Reading a minibinder's interface with a DUF1569 protein

The target, a DUF1569 domain-containing protein from a Saprospiraceae bacterium: MTNKRNFLLTEFVSLLKTLDHKTKGEWGLMNPHQMVEHLTYSFMLANGKLKAEKLLSPEENIPKLQSWLLSPKLMKENIDNPLIPKTPPAPKHDNYQESIEKLYVEIQKMFEVYDQNPEVKILNPFYGDLDLEHNTNLLYKHCLHHLRQFGIQVEYVEG

The starting binder, 64 residues long: QLFSPYEQLKALYTALIDEMEFLPANTYSDDDDETEEEKKEYEEIYEETKKKLEKEIKKLEKLQ

Predicted complex (target, then binder):
């Protein structure tokens, strides 16, 4: 089991449980409850439940974009993203713990899909067809970014 | 088991809007191992991808 896989399946969920679900982030407009439900969609894309139909990034750049996914580079904080709604969607679930459990199910499903079919690649509209390693690295960067958003610093793990 | 086709697209684009922040143009790197040409290429990829996503979001808004 990779270090990133182990982090996503265990430590990440535990860290989310330490957050006050309505606290203000260091940047952005979402609270932790909204972020967890938002991130659940990212894992549903990663595990194939949300099926992307087409590539949105230039096809000739996919090899370069996939190579970048494997790098240890960190994401910028406090990006001005004009596509993000001014009012984040209210949580669909009544409580934060339920939202975390839903997220955990989708994390498990991502690894189950690849464990059951190691040759499968799942389309991401920005990065192309992703195998387990690339998809895990993408979601790991995502999770570290959102932990930093709420004041949790985690040392980047290799592998 | 999931959502209507509209809700599935809405969920997909919600995820992709967040992922725009994770494209390489938005990489936080102080080690500066990227050339100016590489940085410009990443910016061009970001802008092209953003335009396509905006177009898809507008299509979804019309399905209401």
């Amino acid at each position: 089991m990779t270090n990133k896989r182990n982090f996503l399946l265990t430590e990440f969920v535990s860290l989310l449980k330490t957050l006050d679900h309505k606290t203000k982030g260091e940047w952005g407009l979402m609270n932790p409850h909204q972020m967890v439900e938002h991130l659940t969609y990212s894992f549903m894309l990663a595990n194939g439940k949300l099926k992307a139909e087409k590539l949105l990034s230039p096809e000739e750049n996919i090899p370069k974009l996939q190579s970048w996914l494997l790098s240890p580079k960190l994401m910028k904080e406090n990006i001005d993203n004009p596509l993000i709604p001014k009012t984040p969607p209210a949580p669909k679930h009544d409580n934060y713990q339920e939202s975390i459990e839903k997220l955990y199910v989708e994390i498990q499903k991502m690894f189950e899909v690849y464990d059951q079919n190691p040759e499968v690649k799942i389309l991401n509209p920005f990065y192309g067809d992703l195998d387990l390693e690339h998809n895990t690295n993408l979601l790991y960067k995502h999770c570290l970014h959102h932990l930093r958003q709420f004041g949790i610093q985690v040392e980047y793990v290799e592998g | 088991q999931l959502f209507s086709p509209y809700e599935q697209l809405k969920a997909l684009y919600t995820a992709l809007i967040d992922e725009m922040e994770f494209l390489p143009a938005n990489t936080y790197s102080d080690d500066d191992d990227e050339t100016e040409e590489e940085k410009k290429e990443y910016e061009e990829i970001y802008e092209e991808t953003k335009k396509k996503l905006e177009k898809e979001i507008k299509k979804l808004e019309k399905l209401q």

The binder has two helices joined by a long loop. Helix 1 lies against target residues including Y41, L45, F126 and H142, the loop passes target W68 and K73 to K76, and helix 2 meets target L56 to L65. All structures and binding effects here are computed, not measured. Swaps always refer to the binder.

Binder A11 touches target Y41 and L50, L16 touches target P125 and F126, and E21 hydrogen-bonds to target N81. Do A11L, L16F and E21Q in helix 1 leave predicted binding unchanged?

Result: No, it falls sharply. The larger side chains at 11 and 16 keep their partners, but Q21 trades target I79 and N81 for I84, and backbone bonds to target H38 and N81 disappear. Added bulk may unseat the helix, though no single swap can be blamed.

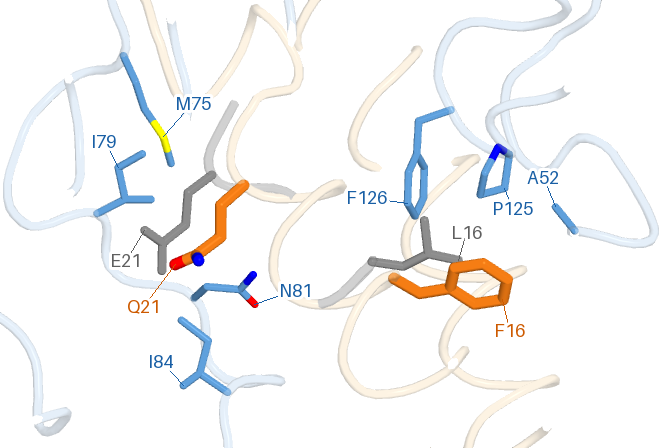
E21Q and L16F near target N81, I84 and F126, with old side chains gray, new ones orange and target residues blue. Each close-up shows one of several predicted models, with close polar atoms joined by dashes; only those that persist from model to model count as bonds in the text.

Binder L2, near the chain's start, only grazes target M44. Is the interaction likely to be reinforced by L2I?

Result: No, it is likely left as is. I2 makes no lasting contact, so the position probably contributes little.

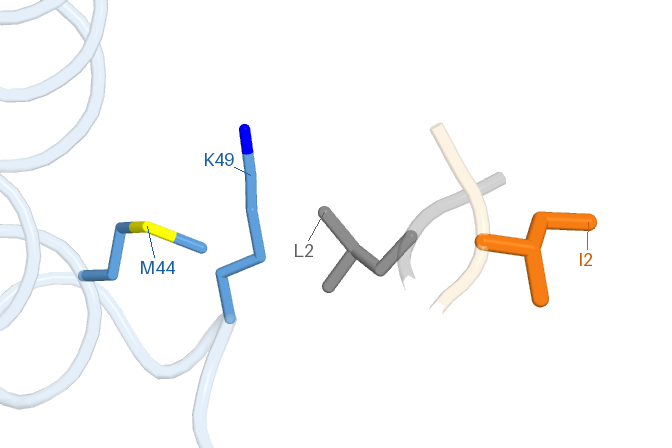
L2I near target M44 and K49.

Binder Q8 in helix 1 brushes target L50, and A25 in the loop brushes target K76. Judge the Q8W, A25Y mutant: does predicted binding drop?

Result: Yes, it drops. W8 rests on target K49 and L50, while Y25 finds no partner. Helix 1 loses its contact with target L45 and backbone bonds to H38 and N81, perhaps the price of accommodating a large ring.

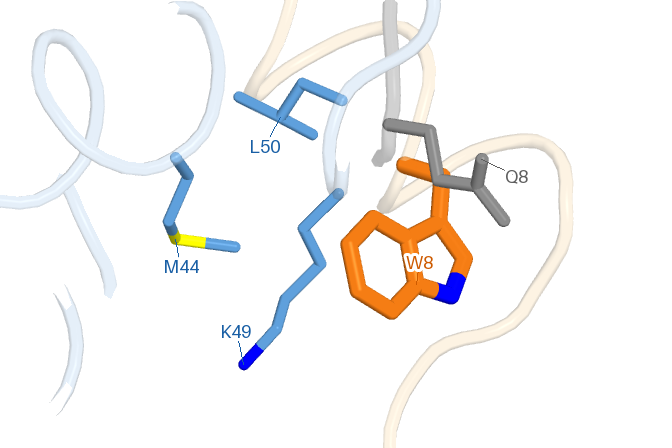
Q8W beside target M44, K49 and L50.

Binder E34 in the loop pairs with target K73. In helix 2, E38 has no steady partner and Y42 leans on target K64. Do E34A, E38D and Y42F leave modelled binding unchanged?

Result: Yes, about unchanged. A34 gives up its salt bridge and the loop sheds hydrogen bonds, but D38 gains a bridge to target K64, which F42 still touches. Gains and losses may cancel.

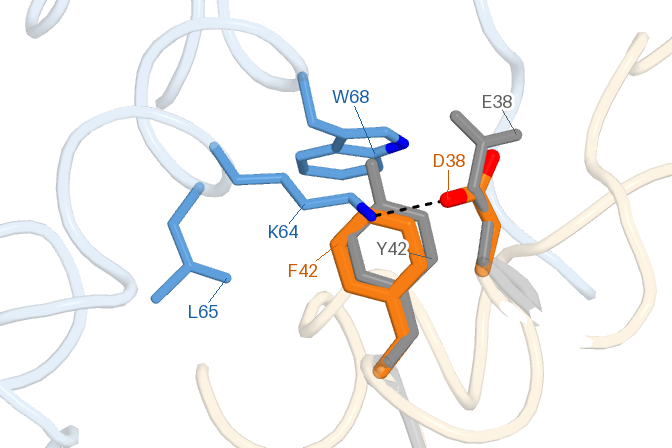
Y42F and E38D near target K64, L65 and W68.

Binder E41 in helix 2 hydrogen-bonds to target N61 and forms a salt bridge with target K64. Is the interaction likely to be reinforced by E41P?

Result: No, it is likely to be badly undermined. P41 keeps neither contact. Proline also lacks the backbone NH that a helix uses, so lost polar bonds and a distorted helix could both contribute.

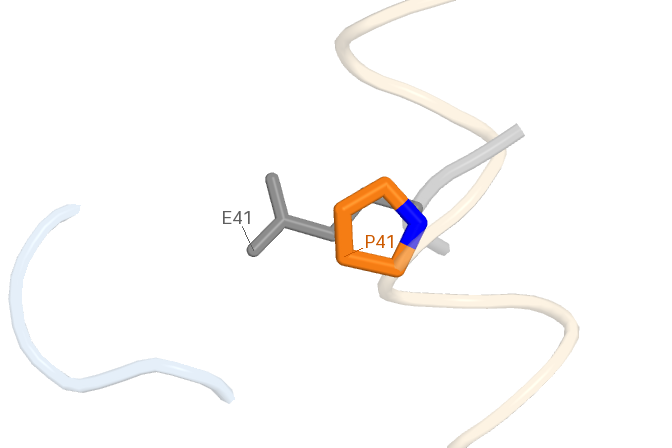
E41P, with the old binder laid onto the new pose.

In helix 1, binder E19 hydrogen-bonds to target N124 and, like M20, touches target F126. N26 in the loop bonds backbone to backbone with target K76. Judge E19Y, M20Q and N26L: does predicted binding drop?

Result: Yes, steeply, and the binder shifts position. Y19 lies against target F126 and Y127, Q20 turns toward target I79 and N81, and L26 comes away. Taking a greasy side chain off target F126 may hurt, but the swaps cannot be separated.

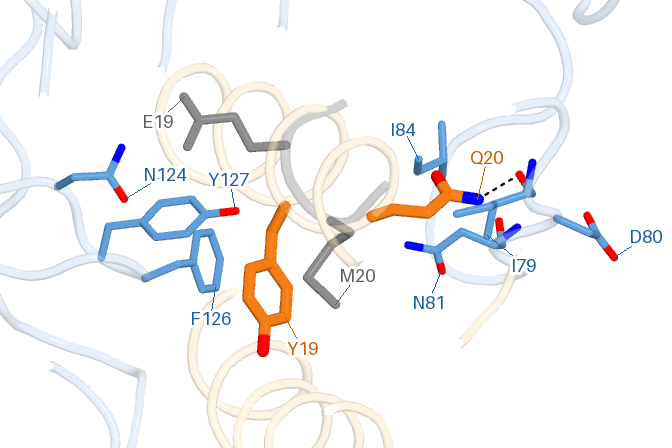
E19Y and M20Q among target I79, N81, F126 and Y127.

Binder E19 still sits against target N124 and F126. Does E19M alone leave computed binding unchanged?

Result: No, it goes up, and this mutant becomes the running best. M19 gives up the hydrogen bond but reaches target L45 and L138 as well as F126. A flexible, nonpolar chain probably suits this hydrophobic spot better than a charged one, even though bonds to target H38 and H146 are lost elsewhere.

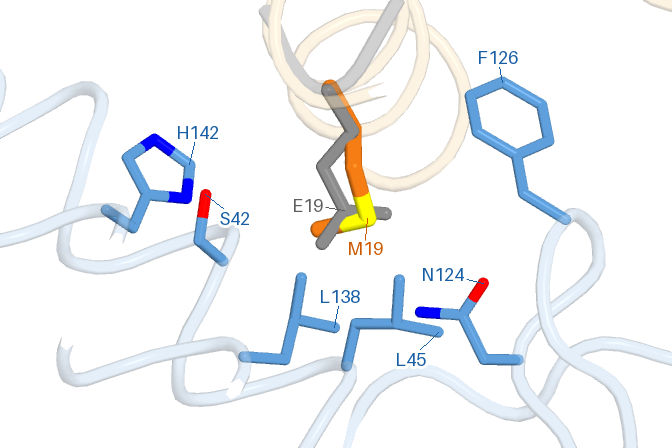
E19M among target L45, N124, F126 and L138.

In helix 2, binder E48 touches target P58, and L53 lies against target L56 and L83. Is the interaction likely to be reinforced by E48N and L53I?

Result: No, it is likely to be much weakened. N48 loses contact, and I53 exchanges target L56 for F126. Binder M19 also slips off target L138. Isoleucine is as greasy as leucine, so shape may matter here, unless the shorter N48 is responsible.

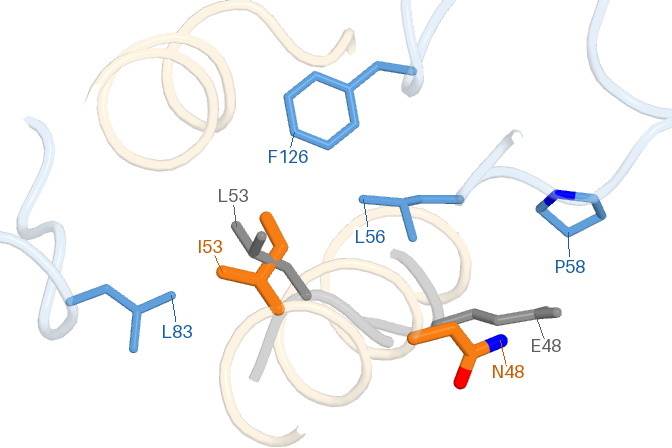
L53I and E48N near target L56, P58, L83 and F126.

Near the chain's start, binder F3 rests on target M44 and L50, while E21 touches target I79 and hydrogen-bonds to N81. Judge F3R with E21K: does modelled binding drop?

Result: Yes, it drops. R3 leaves its hydrophobic partners, and K21 loses the hydrogen bond and only skims the surface. Either positive charge could be a poor match for its surroundings.

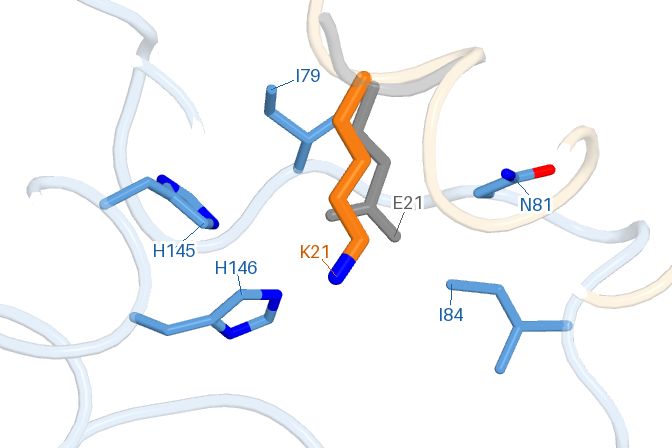
E21K near target I79, N81, H145 and H146.

In helix 1, binder A11 touches target Y41 and L50, T14 touches target Y41, and D18 touches target H38 and hydrogen-bonds to H142. Do A11T, T14A and D18T leave predicted binding unchanged?

Result: No, it goes down. T11 keeps only target Y41, A14 loses contact, and T18 bonds to target H38 in place of H142. Thinner packing or the loss of an acid beside the histidines could explain it.

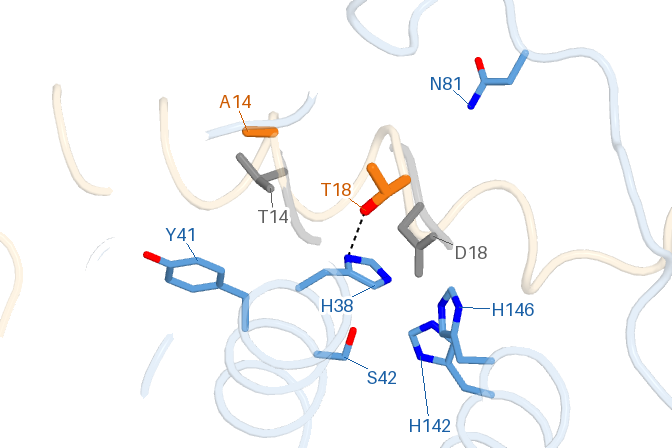
D18T and T14A near target H38, Y41, H142 and H146.

Binder E21 bonds to target N81, D33 in the loop grazes target K73, and K52 in helix 2 rests on target L56. Is the interaction likely to be reinforced by E21N, D33N and K52G?

Result: No, it likely stays about the same. N21 preserves both the bond and the contact with target I79, while N33 and G52 touch little. Hydrogen bonding may count for more than charge at 21.

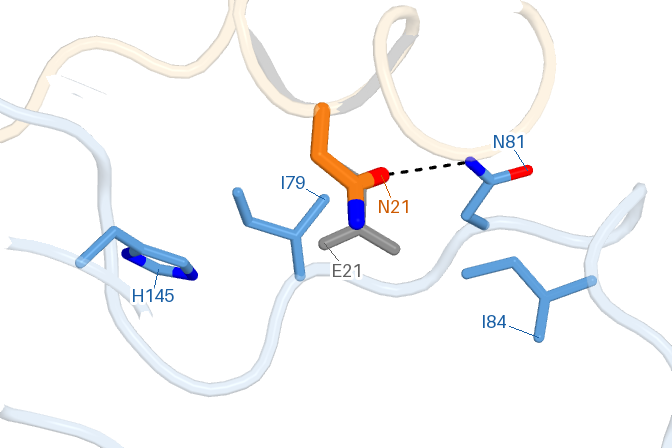
E21N beside target I79 and N81.

Binder L12 in helix 1 contacts target L45 and A52. In helix 2, L53 contacts target L56 and L83, and K59 sits near the like-charged target K54. Judge L12V, L53F and K59P: does computed binding drop?

Result: Yes, heavily. V12 trades target L45 for L50, F53 adds target F126 to its partners, and P59 touches nothing steadily. Shorter reach, crowding or a proline in the helix might each outweigh relief from the charge repulsion.

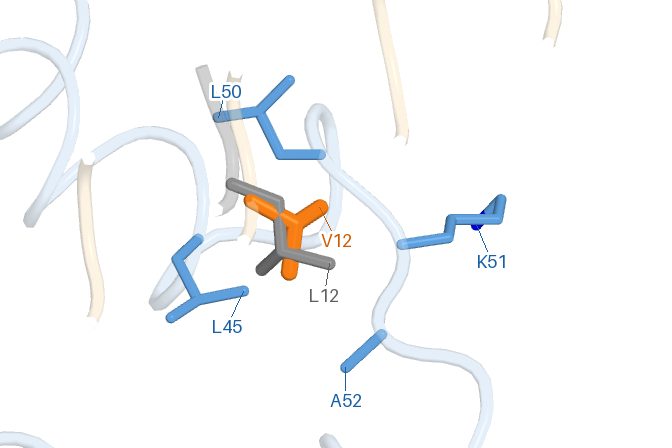
L12V near target L45, L50 and A52.

Binder L12 contacts target L45 and A52, while T49 in helix 2 touches target L56 and F126 and hydrogen-bonds to S57. Do L12Q and T49E leave predicted binding unchanged?

Result: No, it falls a long way, and the binder sits differently. Q12 touches only target L50. E49 loses the hydrogen bond and approaches target E53, another acid. Repulsion and lost hydrophobic packing are both plausible causes.

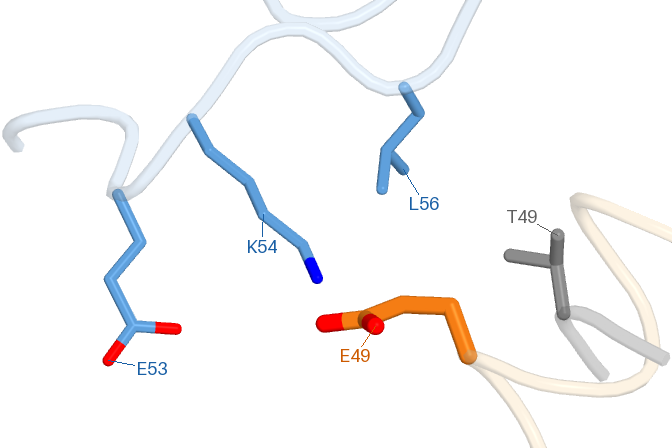
T49E near target E53, K54 and L56, with the old binder laid onto the new pose.

Binder A25 brushes target K76, L53 contacts target L56 and L83, and its neighbor E54 also touches target L83. Is the interaction likely to be reinforced by A25R, L53A and E54K?

Result: No, it is likely to be severely undermined. Binder R25 and K54 touch what their predecessors did, but A53 loses both target leucines and meets only F126. That makes 53 the leading suspect, without proving it.

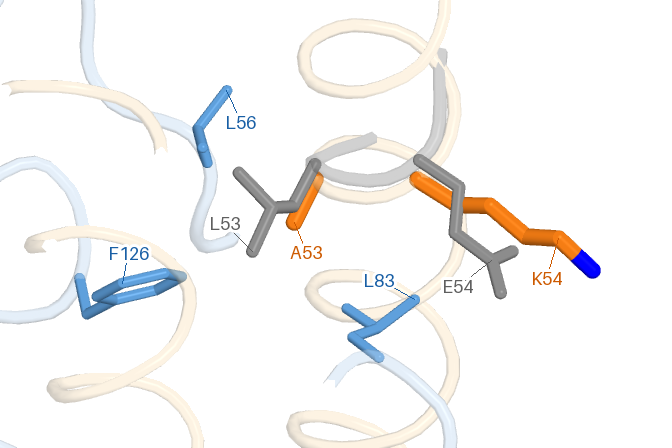
L53A and E54K near target L56, L83 and F126.

Binder M20 rests on target F126, and T27 in the loop lightly touches target W68 and K73 to K76. Judge M20L with T27S: does modelled binding drop?

Result: No, it climbs, and both swaps join E19M in the running best. L20 stays on target F126, S27 settles against target W68 and M75, and binder F22 gains target K141. The smaller serine may let the loop sit closer, though leucine could deserve the credit.

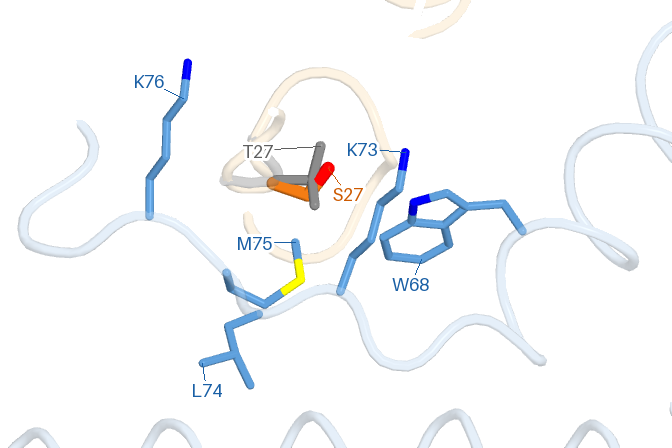
T27S beside target W68, K73 and M75.

Binder I17 in helix 1 touches target L83 and I84, and its backbone bonds to target N81. Does I17T leave predicted binding unchanged?

Result: Yes, essentially, and the running best stays as it is. T17 keeps all these contacts, probably because threonine branches like isoleucine and the hydrogen bond needs only the backbone.

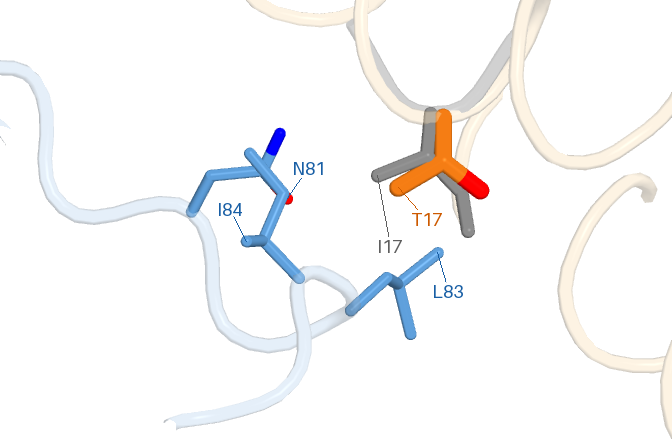
I17T beside target N81, L83 and I84.

Binder L53 still lies against target L56 and L83. Is the interaction likely to be reinforced by L53E alone?

Result: No, it is likely to be greatly weakened. The new glutamate leaves both target leucines and touches only F126. A charge probably sits poorly in this greasy patch, and this time the loss traces to position 53 itself.

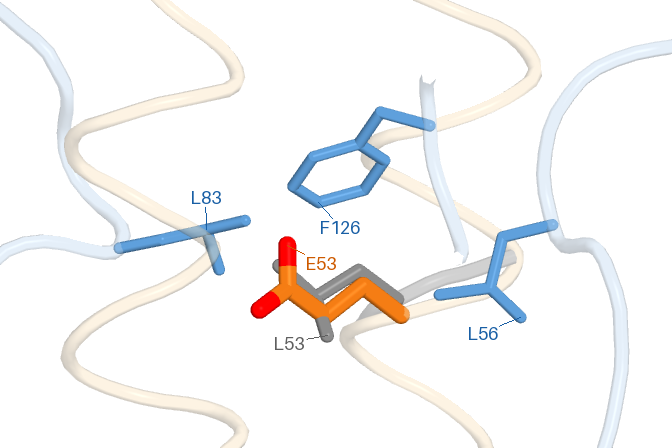
L53E near target L56, L83 and F126.

Binder I17 contacts target N81, L83 and I84. F22, at the end of helix 1, touches target M75, K141, H142 and H145, and E34 pairs with target K73. Judge I17T, F22L and E34Y: does computed binding drop?

Result: No, it climbs, and all three swaps are kept. T17 holds its contacts. L22 keeps its backbone bond to target Y127 but releases H145, which now hydrogen-bonds to binder E21. Y34 replaces the salt bridge with packing on target K73 and a hydrogen bond to W68. Since I17T alone changed little, the gain probably involves F22L, E34Y or the combination.

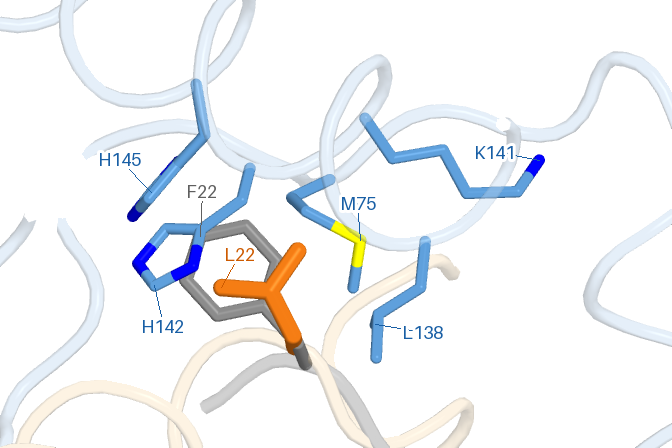
F22L among target M75, K141, H142 and H145.

That mutant is the best overall, carrying I17T, E19M, M20L, F22L, T27S and E34Y. It is predicted to bind far better than the start, with a confidently modelled interface.

Its sequence: QLFSPYEQLKALYTALTDMLELLPANSYSDDDDYTEEEKKEYEEIYEETKKKLEKEIKKLEKLQ

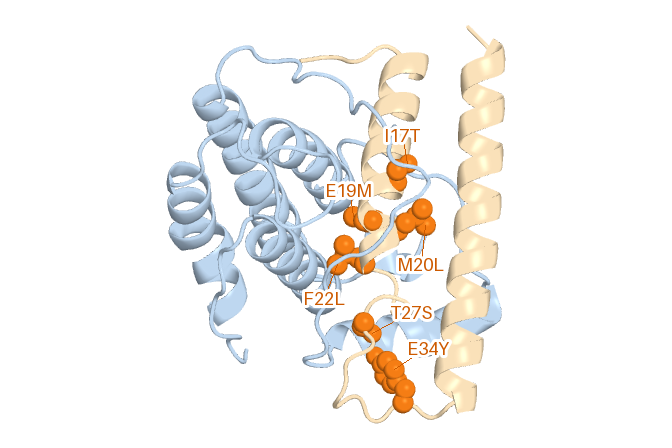
The final complex, with the target pale blue, the binder pale orange and side chains that differ from the start as orange spheres.

What does this target want from a binder? The predictions favor hydrophobic side chains around target F126, with methionine at binder 19 reaching target L138 and leucines at 16 and 20 alongside. They favor leucine at binder 53, against target L56 and L83, and glutamate at 41, against target N61 and K64. Single swaps support the choices at 19, 41 and 53, and show that 17 accepts threonine or isoleucine.

More tentatively, the predictions favor leucine at binder 12, aspartate at 18 by the target histidines, a hydrogen-bonding partner for target N81 at 21, and threonine at 49. Leucine at 22 suits target M75, and serine at 27 and tyrosine at 34 suit target W68. They argue against proline at 41 and an acid at 53 and, on the evidence of grouped swaps, against an acid at 49, positive charges at 3 and 21, and extra bulk along helix 1.